Biochemist: The target is Stage V sporulation protein S from Bacillus subtilis: MEILKVSAKSSPNSVAGALAGVLRERGAAEIQAIGAGALNQAVKAVAIARGFVAPSGVDLICIPAFTDIQIDGEERTAIKLIVEPR

The starting nanobody, numbered sequentially along its chain, is: QVQLVESGGGLVQPGGSLRLSCAASGFTSRLSSDNWVRQPPGKGLEWVSGIFVRNGIATYADSVEGRFTIIRDNDKKMVYLQMTSLKTEDTAVYYCARYNFEIFSDEYDHEGQGTQVTVSS

Structural biologist: All structures and shifts in binding here are computed predictions, unconfirmed by measurement.

Biochemist: What does S105→G do? The binder's S105 makes a backbone hydrogen bond with target S7.

Structural biologist: It is predicted to weaken binding, so the starting design remains our template, the best so far. Glycine keeps that bond, but binder Y99 loses its bond to target S10, perhaps because this template's loop loosens.

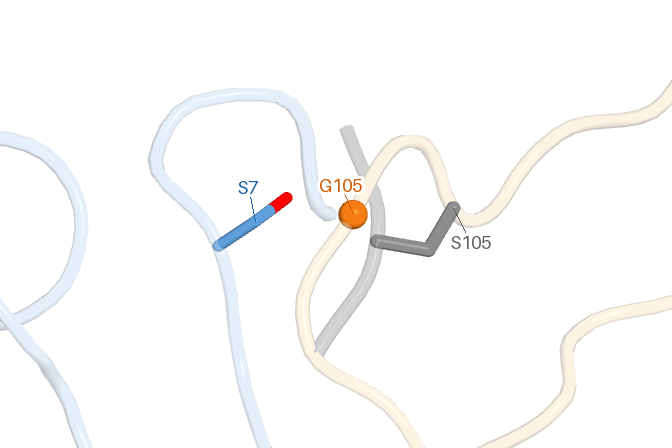
S105→G beside target S7, with the old side chain gray, the new one orange and target residues blue. Throughout, dashed lines are the polar contacts of just the one model drawn; the text counts only contacts that most of the models share.

Biochemist: And R30→H/F52→Y? Binder R30 forms a salt bridge with target E2, and binder F52 rests on the target helix at A18, G21 and V22.

Structural biologist: The pair is predicted to weaken binding. Histidine finds no steady partner, while tyrosine trades target V22 for G17. Either the lost bridge or the added hydroxyl could be responsible.

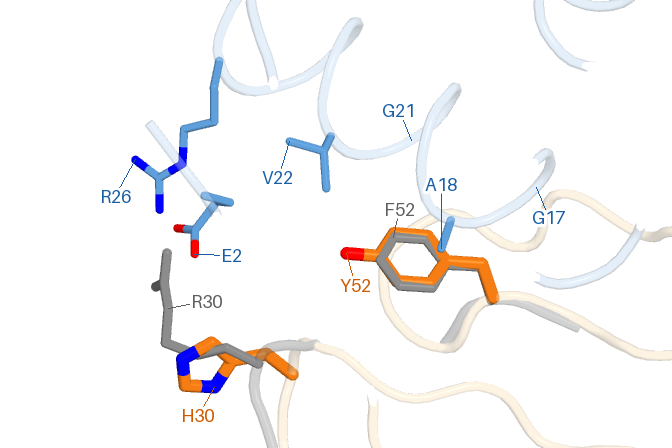
R30→H/F52→Y with target E2, G17, A18, G21 and V22.

Biochemist: What about L31→Y/F104→Y? Binder L31 touches target L4, and F104 nestles among target K5, Q32, I34, I69 and I71.

Structural biologist: Weaker binding is predicted. Y104 keeps those neighbours and hydrogen-bonds to target Q32, while Y31 leaves target L4 for E2. The polar contacts may not repay the lost hydrophobic one, though neither change is isolated.

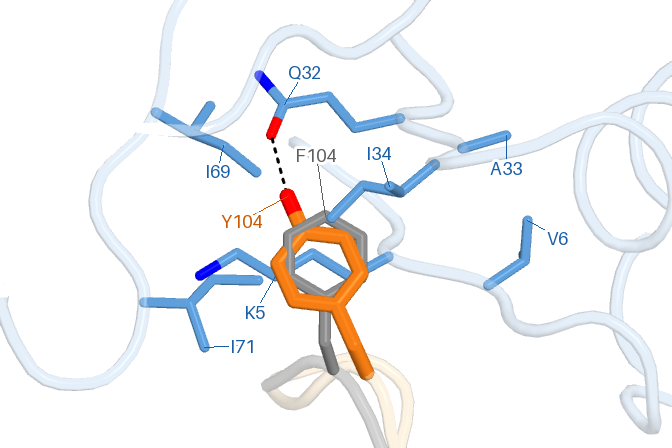
F104→Y among target K5, Q32, I34, I69 and I71.

Biochemist: Suppose the ring in that patch gives way to an acid, F104→D?

Structural biologist: That is predicted to weaken binding greatly, and no reliable bound arrangement emerges. Burying a short, charged side chain among isoleucines is probably costly.

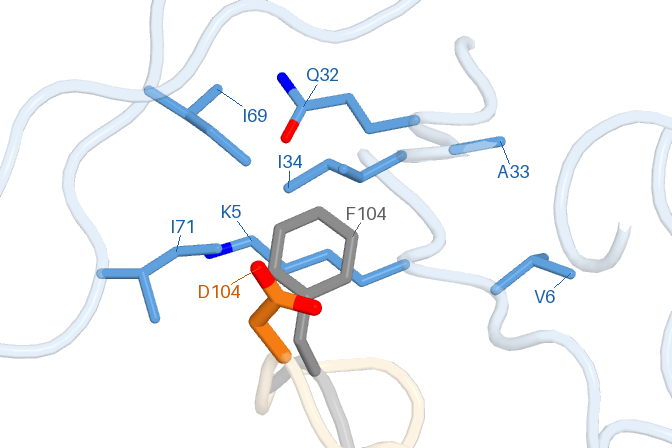
F104→D with target K5, Q32, I34, I69 and I71.

Biochemist: How does T28→I/R54→S fare? Binder T28 has no steady contact, while R54 forms salt bridges with target E2 and E25, near target R26.

Structural biologist: Predicted binding is about the same, so the template stays. S54 hydrogen-bonds to target E25, which also gains a bridge from binder R30. Relief from the like charge of R26 may help offset the lost bridges.

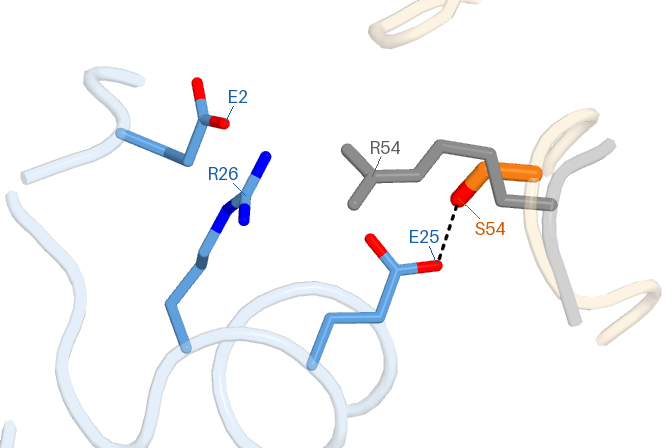
R54→S near target E2, E25 and R26.

Biochemist: And F104→L, replacing the ring that lies against the target's isoleucines?

Structural biologist: This candidate is predicted to weaken binding. Leucine reaches target K5, V6, I34 and I71 but misses Q32 and I69, suggesting that the patch needs breadth as well as hydrophobicity.

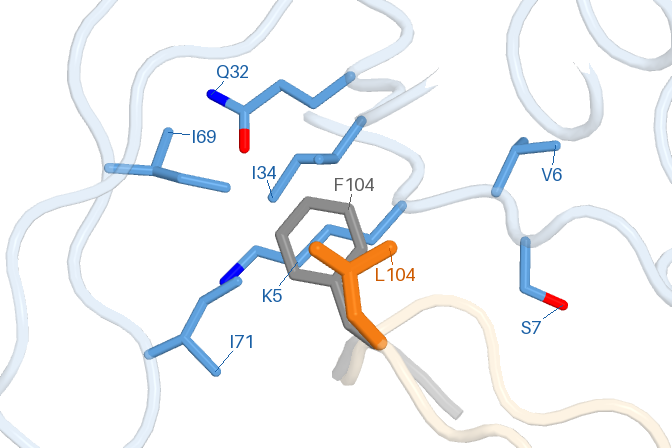
F104→L among target K5, V6, Q32, I34, I69 and I71.

Biochemist: What happens with F101→E? Binder F101 sits against target L4, V15 and A18, and its backbone pairs with that of target K5.

Structural biologist: Binding is predicted to weaken sharply, and the binder cannot be placed with confidence. This nonpolar surface probably offers a carboxylate nothing in return for shedding its water.

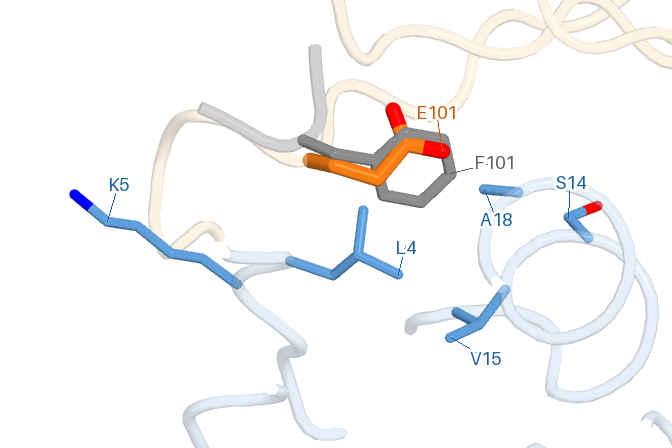
F101→E with target L4, K5, V15 and A18.

Biochemist: What if that same ring is replaced as part of S33→Y/F101→E? Binder S33 only grazes target S14.

Structural biologist: Much weaker binding is predicted, again without a trustworthy complex. Glutamate alone does that, so all we learn about the tyrosine is that it provides no rescue.

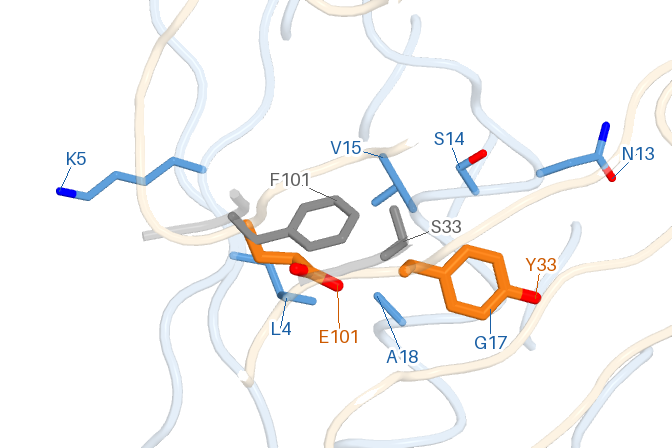
S33→Y/F101→E with target L4, S14, V15 and A18.

Biochemist: How about R54→Y, in place of the arginine bridging target E2 and E25?

Structural biologist: It is predicted to weaken binding. Tyrosine lies against E25 and hydrogen-bonds to it, but binder W47 and F52 lose touch with target S14 and G21, respectively. The rigid ring may shift the binder on the helix.

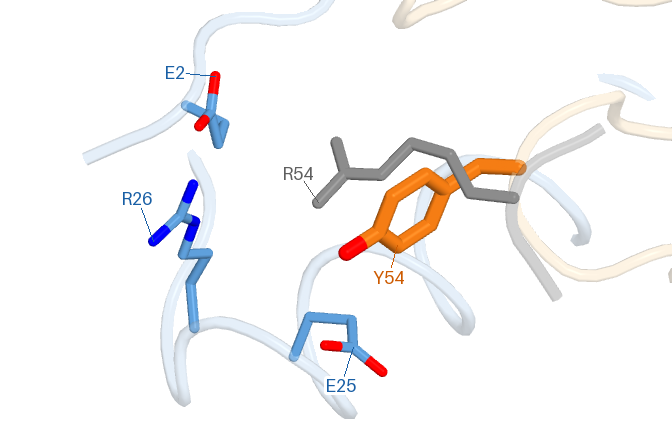
R54→Y near target E2, E25 and R26.

Biochemist: And R54→N, at that same bridging position?

Structural biologist: Predicted binding is essentially unchanged, and the template stands. Asparagine holds no steady target contact, so the arginine's salt bridges seem to bring little net benefit.

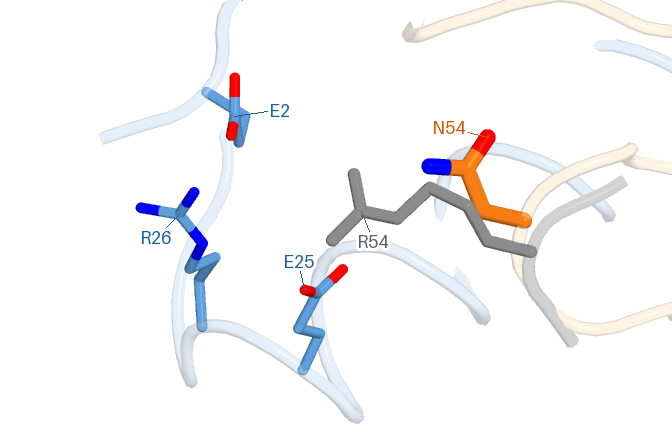
R54→N near target E2, E25 and R26.

Biochemist: What does the binder's F52→M do, where the ring covers target A18, G21 and V22?

Structural biologist: It leaves predicted binding about level and is not carried forward. Methionine touches only A18, and binder R54 loses its bridges, while binder E107 gains one with target K9. A flexible hydrophobic chain may suffice, or the new bridge may compensate.

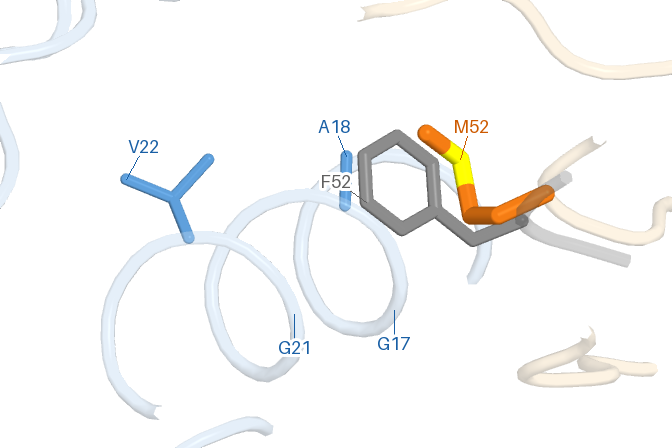
F52→M against target G17, A18, G21 and V22.

Biochemist: How does Y99→N/F104→D fare? Binder Y99 hydrogen-bonds to target S10, and F104 covers the patch around target I34, I69 and I71.

Structural biologist: It is predicted to weaken binding severely, leaving no dependable model of the complex. The aspartate does as much by itself, so the effect of replacing Y99 stays unknown.

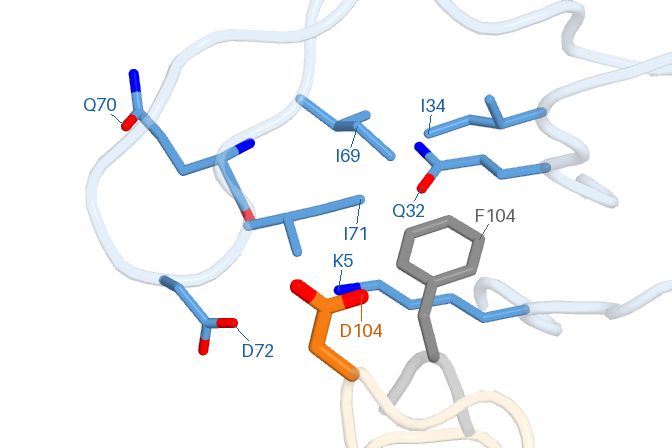
F104→D with target K5, Q32, I34, I69 and I71.

Biochemist: And F52→V/I103→E? Binder F52 lies on target A18, G21 and V22, while binder I103 just brushes target K5.

Structural biologist: Together they are predicted to weaken binding. Valine meets target G17 and A18 but not G21 or V22, and E103 still hardly reaches K5. Valine may be too short, but the added charge could also matter.

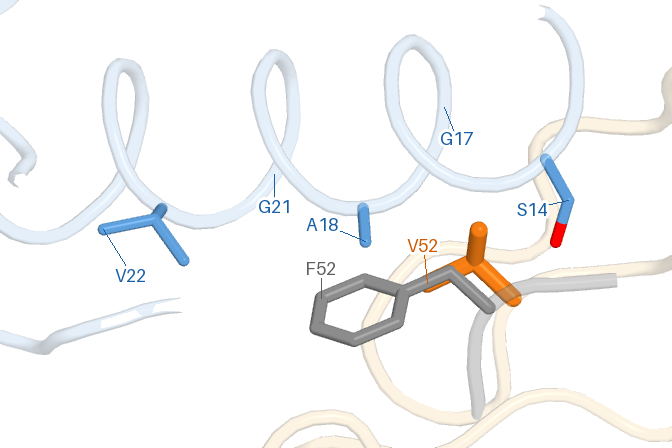
F52→V against target G17, A18, G21 and V22.

Biochemist: What about N55→S? Binder N55 leans on target G21.

Structural biologist: This is predicted to strengthen binding and becomes the template. Serine only skims target G21, R24 and E25, while binder I57 gains contact with R24 and binder Y99 bonds to target S7. A smaller side chain may let its neighbours settle against the target.

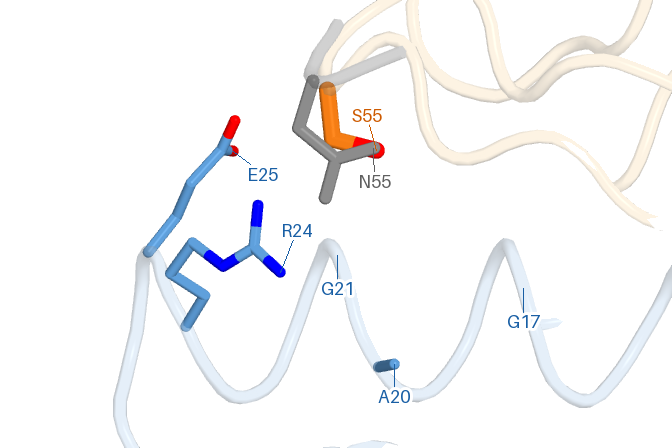
N55→S near target G21, R24 and E25.

Biochemist: On that template, how does T28→I/S105→G fare? Binder T28 lacks a steady partner, and S105 has its backbone bond to target S7.

Structural biologist: Predicted binding hardly moves, so neither is kept. I28 finds no partner and glycine retains the bond. Its earlier cost does not show here, so its effect may depend on the surrounding sequence.

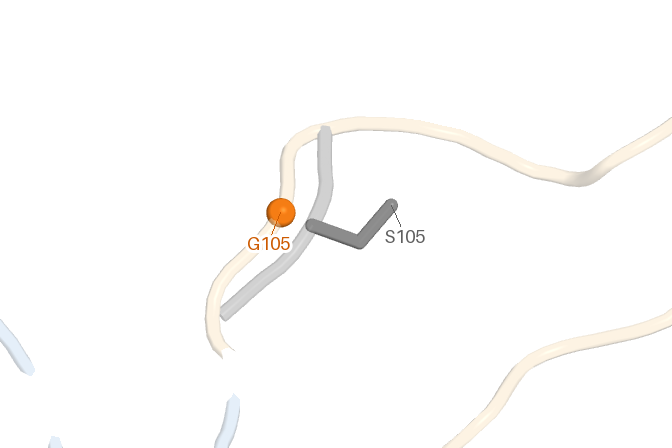
S105→G, with no target residue close enough to draw.

Biochemist: And D34→L/S105→G? Binder D34 has no steady target contact, while S105 still bonds to target S7.

Structural biologist: The combination is predicted to strengthen binding, and both enter the template. L34 makes no steady contact either. G105 now only grazes S7, binder D106 takes up a backbone bond to it, and binder R54 presses against target E2. Glycine's earlier showings hint that leucine helps, perhaps within the nanobody itself, but no candidate isolates it and the contacts do not settle the matter.

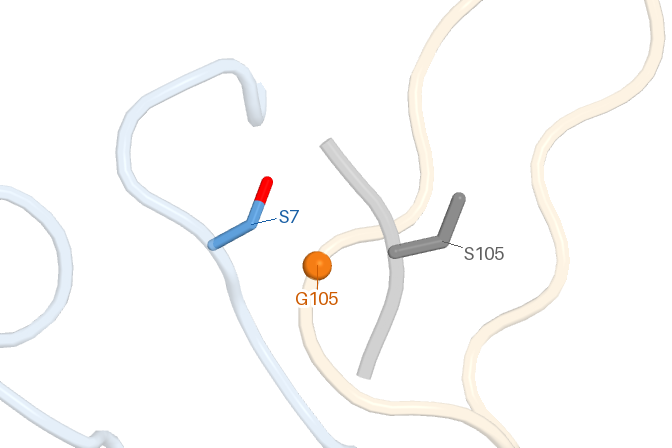
S105→G beside target S7.

Biochemist: What does T28→I do alone, given that the threonine has no lasting target contact?

Structural biologist: Binding is predicted to stay about the same, and the template is unchanged. Isoleucine does not engage the target either, which probably explains the indifference.

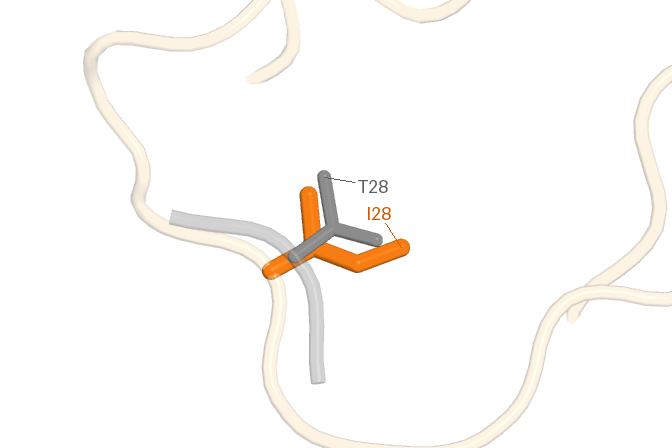
T28→I, with no target residue close enough to draw.

Biochemist: And I57→V? In this template, binder I57 rests on target G17 and A20.

Structural biologist: That trim is predicted to weaken binding. Valine keeps G17 but loses A20, and binder E102 loses its backbone bond to target K5. Isoleucine's extra carbon seems to supply useful reach along the helix.

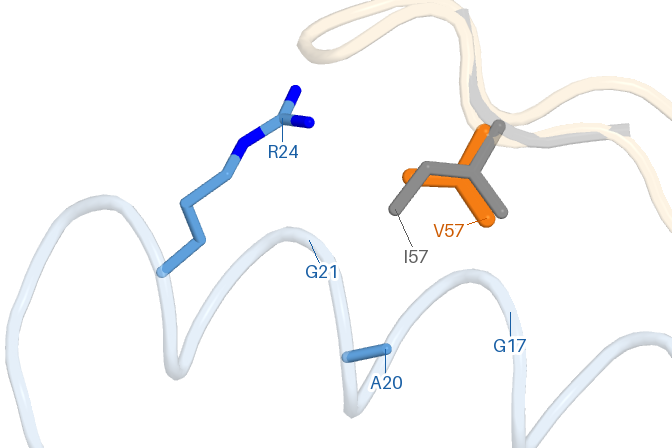
I57→V with target G17, A20, G21 and R24.

Biochemist: What about T28→I/R54→G? Binder T28 still has no steady partner, and R54 lies against target E2 and E25, bridging both near target R26.

Structural biologist: The pair is predicted to strengthen binding slightly, and both are kept. I28 remains unengaged, and G54 scarcely reaches E25. Since T28→I alone is neutral on this template, glycine is the likelier contributor, perhaps by easing the loop's turn or removing repulsion from R26.

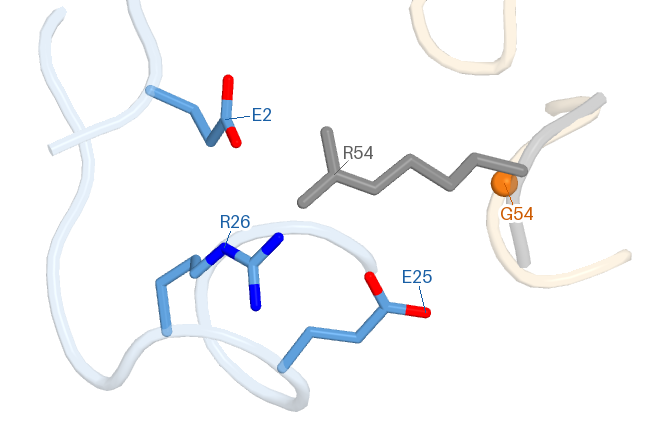
R54→G near target E2, E25 and R26.

Biochemist: Which candidate comes out best overall?

Structural biologist: That one, carrying T28→I/D34→L/R54→G/N55→S/S105→G. It has a confidently modelled interface and is predicted to bind far more strongly than the start. Its sequence is: QVQLVESGGGLVQPGGSLRLSCAASGFISRLSSLNWVRQPPGKGLEWVSGIFVGSGIATYADSVEGRFTIIRDNDKKMVYLQMTSLKTEDTAVYYCARYNFEIFGDEYDHEGQGTQVTVSS

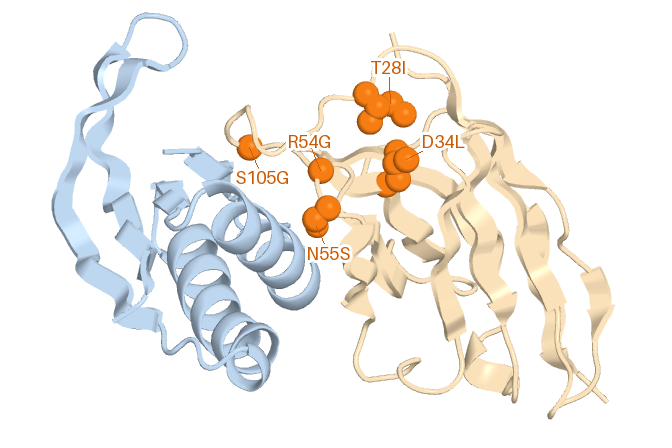
The whole final complex, with the target pale blue, the binder pale orange and side chains that differ from the start as orange spheres.

Biochemist: So what does this target want from a binder?

Structural biologist: The predictions favor two aromatic anchors: binder F101 on target L4, V15 and A18, and binder F104 on the patch around target I34, I69 and I71. Around them, binder positions 101, 102 and 106 make backbone hydrogen bonds with target K5 or S7, and binder Y99 bonds to target S7 and S10.

Along the target helix, they favor hydrophobic side chains with enough reach, phenylalanine or methionine at binder position 52 and isoleucine at 57, beside small residues at 54 and 55. Salt bridges from position 54 appear dispensable. The predictions disfavor tyrosine at 54, valine at 57, leucine at 104 and, most strongly, an acidic side chain at either anchor.